Tuning a minibinder against a phage T3 capsid domain

Our starting design is a 90-residue minibinder that lays one long strand along its target and backs it with three helices. The target is the BIG2 domain of the minor capsid protein of Enterobacteria phage T3.

Here is the target: TGVTLSQKTMTLVEGASRALTGTVQPSDANQSLSWSSSAEDVAVWEAGKVVAKGVGTADITATTSNG

And here is the starting binder: SPPPNAPIPQVFVLPKSNKGEKIAKALEKAVAKGDGPKMDAVLDKGAKKGKKVVADAKAKGLPAPEIAELLLEVMEEVAAEAEKAAEEES

Every structure and every effect on binding here is computed, not measured. The binder's strand, roughly Pro7 to Leu14, makes backbone hydrogen bonds on both sides, to target Lys8 through Glu14 and Gly56 through Ile60. Binder Pro9, Val11 and Val13 face mostly hydrophobic residues, while the helices add packing and salt bridges. Each step makes replacements in the best binder so far, which we call the reference.

We begin with Ile8→Thr, Lys58→Arg and Leu71→Tyr. Ile8 rests on target Asp59, Leu71 on target Gly56, and Lys58 has no lasting partner. Seemingly, predicted affinity is slightly higher, and this variant becomes the reference. Thr8 keeps its neighbour, Arg58 forms a salt bridge with target Asp41, and Tyr71 covers target Val55 and Gly56, hydrogen bonding to the Gly56 backbone and Thr57. These polar links may help, though we cannot divide the credit.

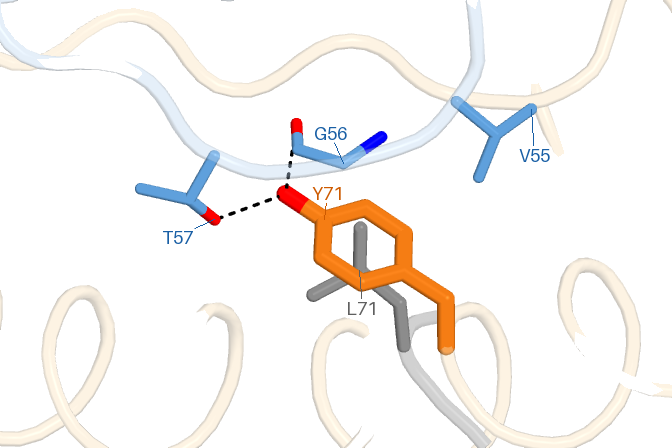
Leu71→Tyr beside target Val55, Gly56 and Thr57, with the old side chain gray, the new one orange and target residues blue. Here and below, any dashes link polar atoms that lie close in one sampled model; the discussion ignores those that don't recur across predictions.

Next come Glu28→Met and Asp40→Glu, where the old residues form salt bridges with target Arg18 and Lys8, respectively. The pair renders the binder neither more nor less potent in the prediction, so the reference stays. Glu40 preserves its bridge, while Met28 trades one for contact with target Thr11, perhaps an even exchange.

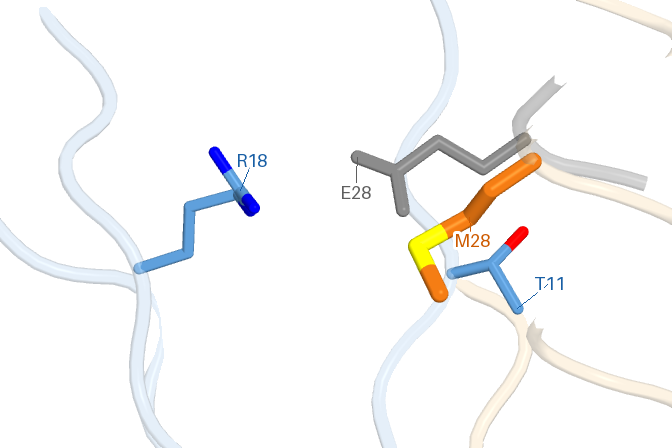
Glu28→Met with target Thr11 and Arg18.

Now take Gly50→Gln, Lys51→Asn and Tyr71→Asn. Gly50 grazes target Thr57, Lys51 touches it and pairs with target Asp59, and Tyr71 holds target Val55 through Thr57. What these replacements do, basically, is leave modelled binding about as it was, and we drop them. The salt bridge and the tyrosine's bonds go, but Gln50 now hydrogen bonds to target Gly56 and Thr57, which may compensate.

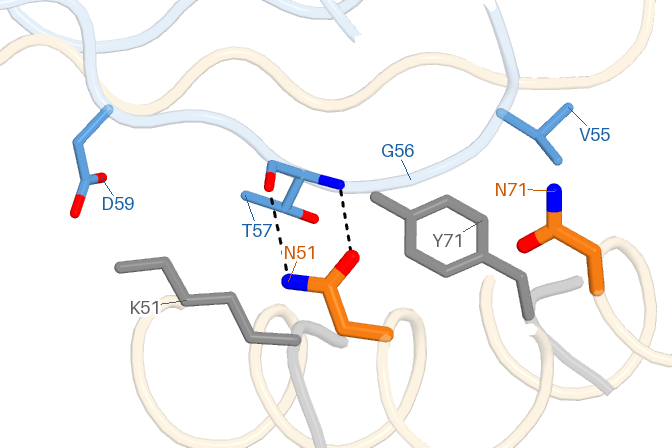
Lys51→Asn and Tyr71→Asn with target Val55, Gly56, Thr57 and Asp59.

The next step combines Pro7→Leu, Val11→Tyr and Val54→His. Pro7 lies on target Val3 and Leu5, Val11 sits among target Met10, Ala43 and Val50, and Val54 skims target Gly56. Under this variant, interaction is predicted to be disfavoured, and the reference stands. Tyr11 loses target Ala43 and meets Ile60, and binder Gln10 loses its backbone bond to target Lys8. The ring may be too bulky here, although it is not tested alone.

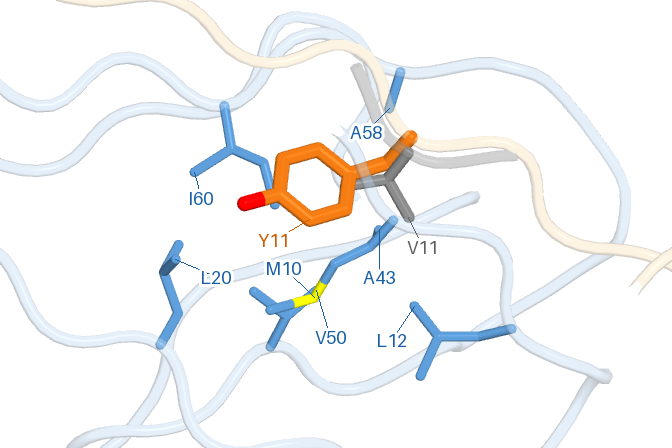
Val11→Tyr with target Met10, Ala43, Val50 and Ile60.

Consider Lys16→Tyr, Glu28→Trp and Asp40→Tyr. Lys16 brushes target Val13 and Glu14, and the acids pair with target Arg18 and Lys8. No real effect on affinity is expected, and nothing is kept. Tyr16 leans on target Val13, Trp28 bonds to the backbone of target Thr11, and Tyr40 lies against target Lys8. These contacts plausibly offset the lost salt bridges.

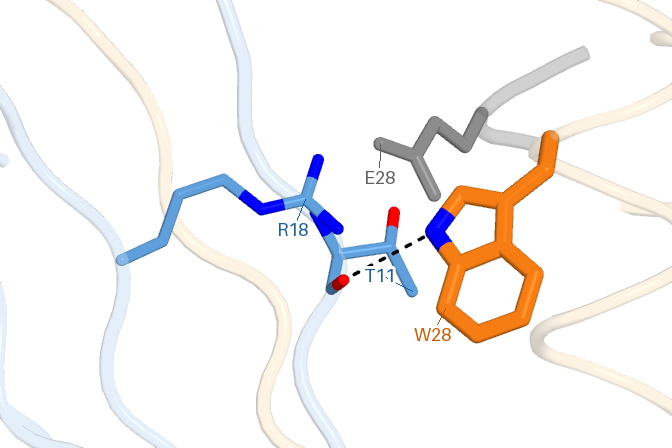
Glu28→Trp with target Thr11 and Arg18.

Then we have Pro2→Leu and Pro9→Asn. Pro2 has no stable contact, while Pro9 touches target Leu5, Lys8 and Leu20 and pairs with the Ile60 backbone. Computed affinity appears far higher than the reference's, and both replacements carry forward. Leu2 still finds no partner, so position 9 is the likelier cause. Asn9 hydrogen bonds to the backbone of target Gln7, and binder Pro7 gains a backbone bond to target Ala62. Proline is rigid and lacks a backbone NH, so removing it may let the strand pair more fully.

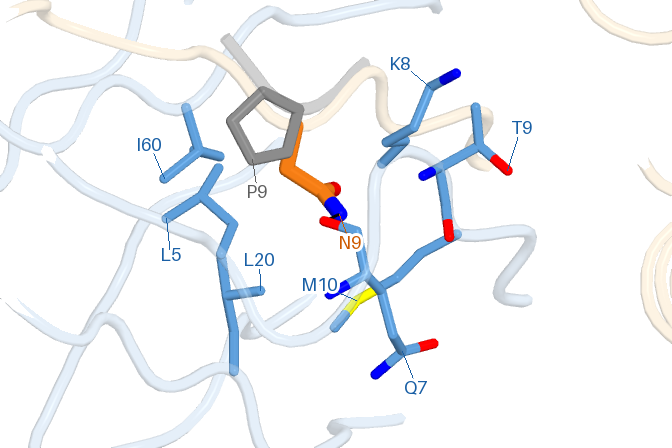
Pro9→Asn with target Leu5, Gln7, Lys8, Leu20 and Ile60.

From there we try Leu2→Thr, Asn9→Glu and Pro15→Phe. Leu2 is free, Asn9 sits against target Lys8, Thr9 and Leu20, and Pro15 rests on target Val55. This renders the binder less potent in the prediction, so we set it aside. Glu9 bonds to the target backbone from Lys8 to Met10, but burying a charge beside target Leu20 may be costly. Phe15 also makes only glancing contact with target Val55.

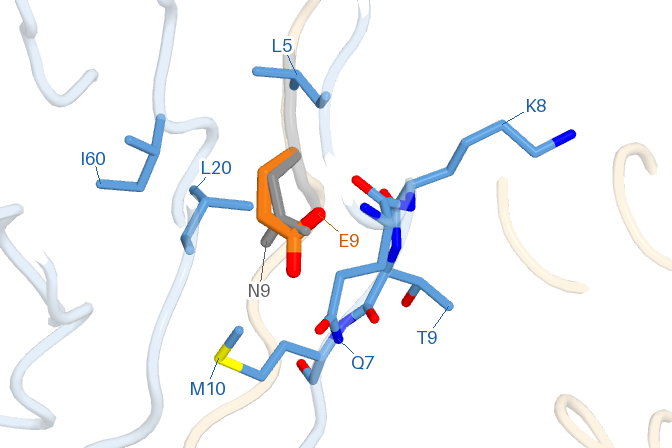
Asn9→Glu with target Gln7 through Met10, Leu20 and Ile60.

Now for Val11→Ser, Lys16→Arg and Ala24→Tyr. Val11 contacts target Ala43 and Val50, while the other two hover near target Val13. Basically, predicted binding stays where it was, as does the reference. Ser11 gives up the packing but keeps its backbone bond. Arg16 bonds to the backbone of target Glu14, and Tyr24 covers target Thr11 through Val13, possibly making up the difference.

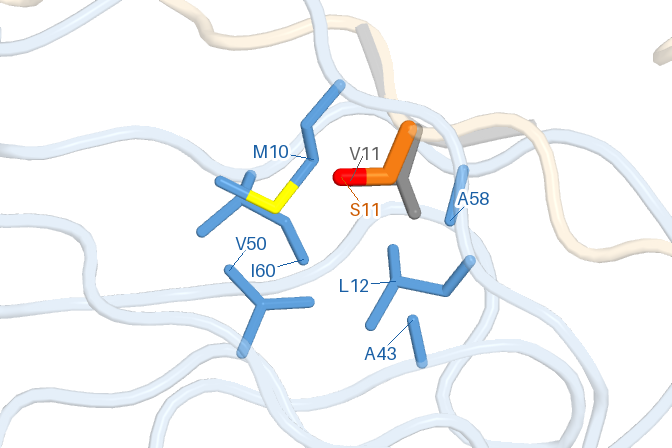
Val11→Ser with target Met10, Ala43, Val50 and Ala58.

Our next replacements are Thr8→Ile, Ala24→Ser and Leu27→Pro. Thr8 touches target Asp59 and Thr61, and Leu27 presses on target Thr11, which Ala24 only just reaches. Here the modelled interaction is strongly disfavoured, and we discard the variant. Pro27 nearly lets go of target Thr11, and binder Lys51 loses its salt bridge. A proline disrupting the first helix is the natural suspect, though not an isolated one.

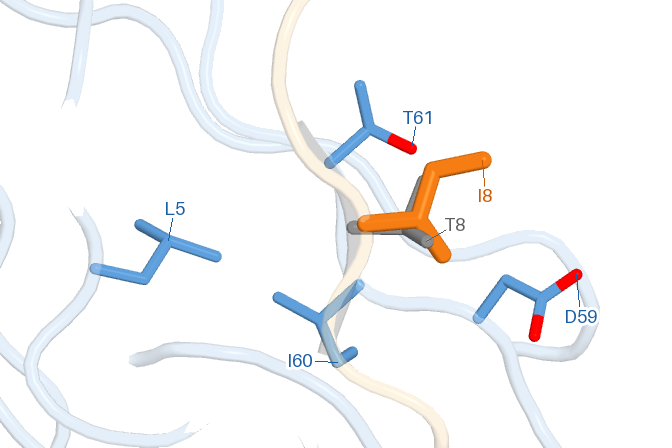
Thr8→Ile with target Leu5, Asp59, Ile60 and Thr61.

We turn to Pro7→Gln and Gln10→Pro. Pro7 lies on target Val3 and Leu5, and Gln10 pairs with the backbone of target Lys8 and Met10. The expected effect on affinity is about nil, so the reference holds. Binder Gln7 adds a bond to the backbone of target Val3, while Pro10 exchanges the bond to target Lys8 for one to Thr9. Gains and losses may cancel.

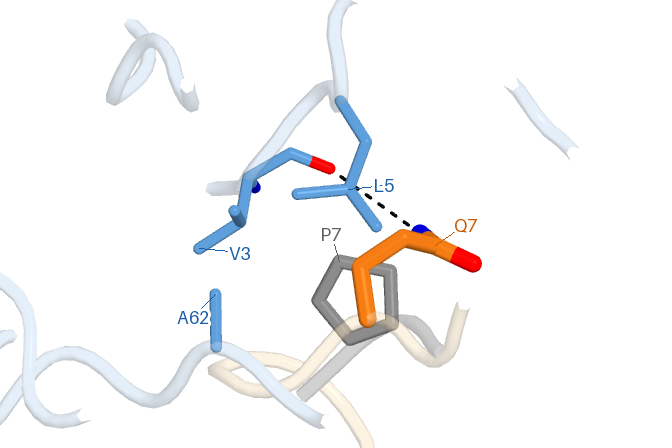
Pro7→Gln with target Val3, Leu5 and Ala62.

Next are Asn5→Asp, Pro7→Glu and Asn9→Val. Asn5 has only faint contacts, Pro7 sits as before, and Asn9 bonds to target Gln7. Predicted affinity seems about the same, and we keep the reference. Asp5 pairs with the backbone of target Thr64, Glu7 retains proline's contacts, and Val9 nestles against target Leu5, Leu20 and Ile60. This suggests that being rid of proline at position 9 matters more than having asparagine.

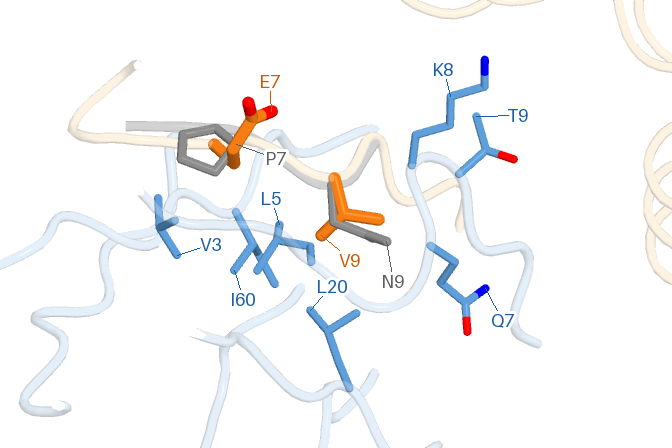
Asn9→Val and Pro7→Glu with target Val3, Leu5, Leu20 and Ile60.

Another step brings Ala6→Thr and Gln10→Phe. Ala6 skims target Thr61 through Thr63, and Gln10 holds target Lys8 and Met10 through its backbone. These render the modelled binder about equally potent, and neither is kept. Thr6 meets target Thr63, and Phe10 meets target Thr9 and Asp59. The backbone pairing at position 10 survives, and may count for more than the side chain.

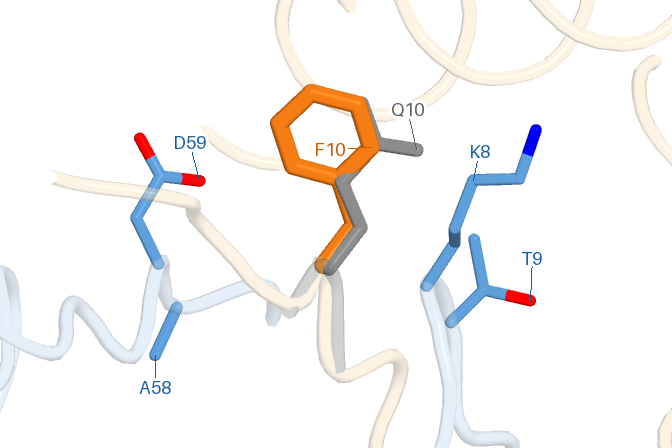
Gln10→Phe with target Lys8, Thr9, Ala58 and Asp59.

Now Pro7→Gln and Gln10→Pro return, joined by Leu27→Met. Pro7 and Gln10 sit as before, and Leu27 rests on target Thr11. What this does is boost predicted binding, giving us a new reference. Since the first two replacements were neutral as a pair, Met27 makes the difference in this setting. It touches the same threonine, so the contacts do not explain why, though a flexible, unbranched side chain may simply fit better.

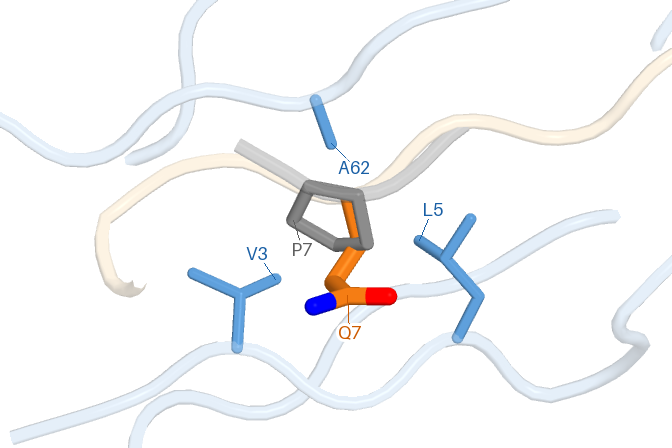
Pro7→Gln beside target Val3, Leu5 and Ala62.

We follow with Gln7→Tyr, Val11→Ile and Phe12→Leu. Binder Gln7 touches target Val3 and Leu5, Val11 sits among target Met10, Ala43, Val50 and Ile60, and Phe12 spans target Thr11 and Thr57. Under this variant, interaction is predicted to be heavily disfavoured, and the reference stays. All three positions keep their partners, so the cause is unclear. Crowding at 11 or losing the ring at 12 could contribute, as could the lost contacts of binder Asn5 and Ala6.

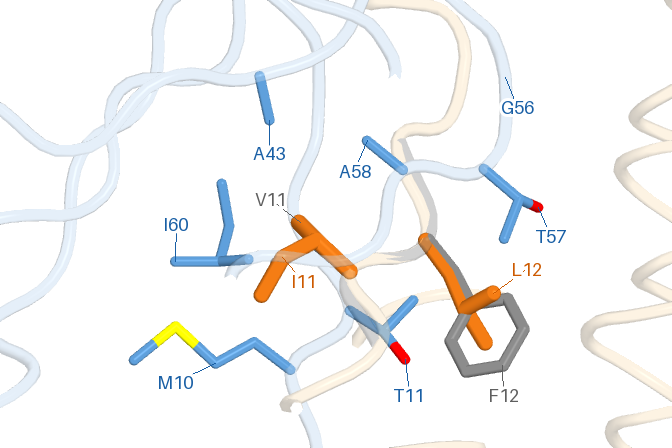
Val11→Ile and Phe12→Leu with target Met10, Thr11, Ala43, Thr57 and Ile60.

Then come Ala6→Ser, Asp35→Tyr and Gly50→Asn. Ala6 touches target Thr63, Asp35 forms a salt bridge with target Lys8, and Gly50 grazes target Thr57. The computed effect on affinity is detrimental, so none is retained. Ser6 and Asn50 change little locally, while Tyr35 lies on target Lys8 and Thr9. Losing the charge pair is a plausible cause.

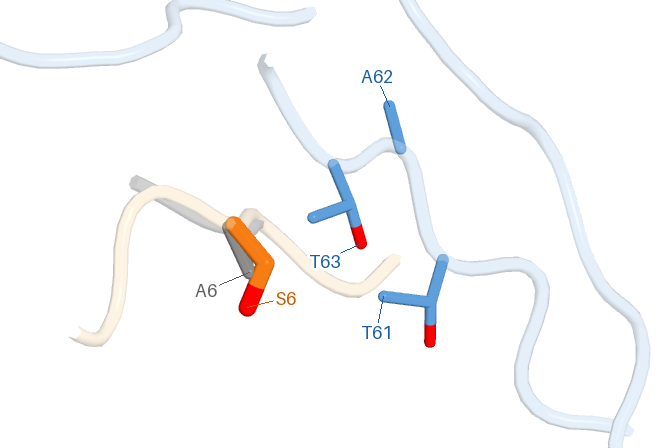
Ala6→Ser with target Thr61, Ala62 and Thr63.

Take Thr8→Ile, Asp35→Ala and Lys51→Asp. Thr8 hydrogen bonds to target Thr61, while Asp35 and Lys51 pair with target Lys8 and Asp59. Seemingly, predicted affinity is lower, and the reference is unchanged. The salt bridges vanish, and Asp51 may repel target Asp59. Ile8 takes up partners typical of position 9, including target Leu20 and Ile60, suggesting that the strand has slipped.

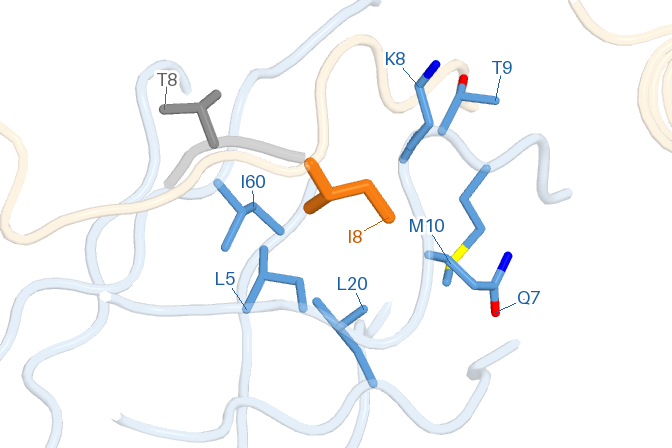
Thr8→Ile with target Gln7 through Met10, Leu20 and Ile60.

The best design overall therefore carries Pro2→Leu, Pro7→Gln, Ile8→Thr, Pro9→Asn, Gln10→Pro, Leu27→Met, Lys58→Arg and Leu71→Tyr. It is predicted to bind far better than the start, and its interface is modelled with confidence.

Here is its sequence: SLPPNAQTNPVFVLPKSNKGEKIAKAMEKAVAKGDGPKMDAVLDKGAKKGKKVVADARAKGLPAPEIAELYLEVMEEVAAEAEKAAEEES

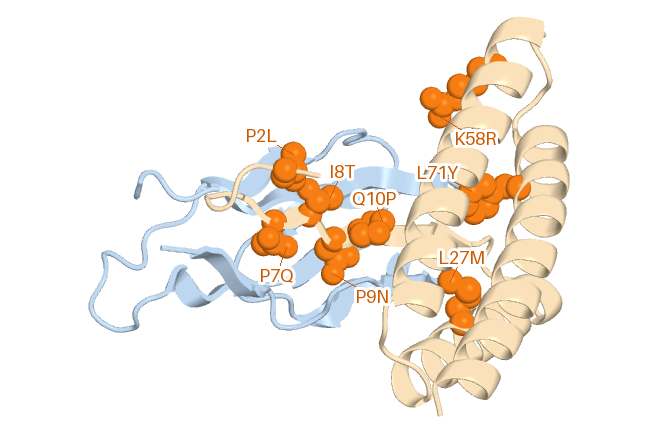
The final complex, with the target pale blue, the binder pale orange and side chains that differ from the start as orange spheres.

So what does this target want? The predictions favour a binder strand paired on both edges, with positions 7 to 14 carrying the interface. They favour an uncharged residue such as asparagine or valine at 9, a compact one at 11, and keeping Phe12 and Val13, though the latter is never varied. Around the strand, they favour Met27 against target Thr11, a hydrogen bonding side chain near target Gly56 and Thr57, and complementary charges facing target Lys8, Asp59 and perhaps Asp41. With the caution that these replacements come in groups, they argue against proline or glutamate at binder position 9, anything larger than valine at 11, proline at 27, removing the acid at 35 and placing one at 51.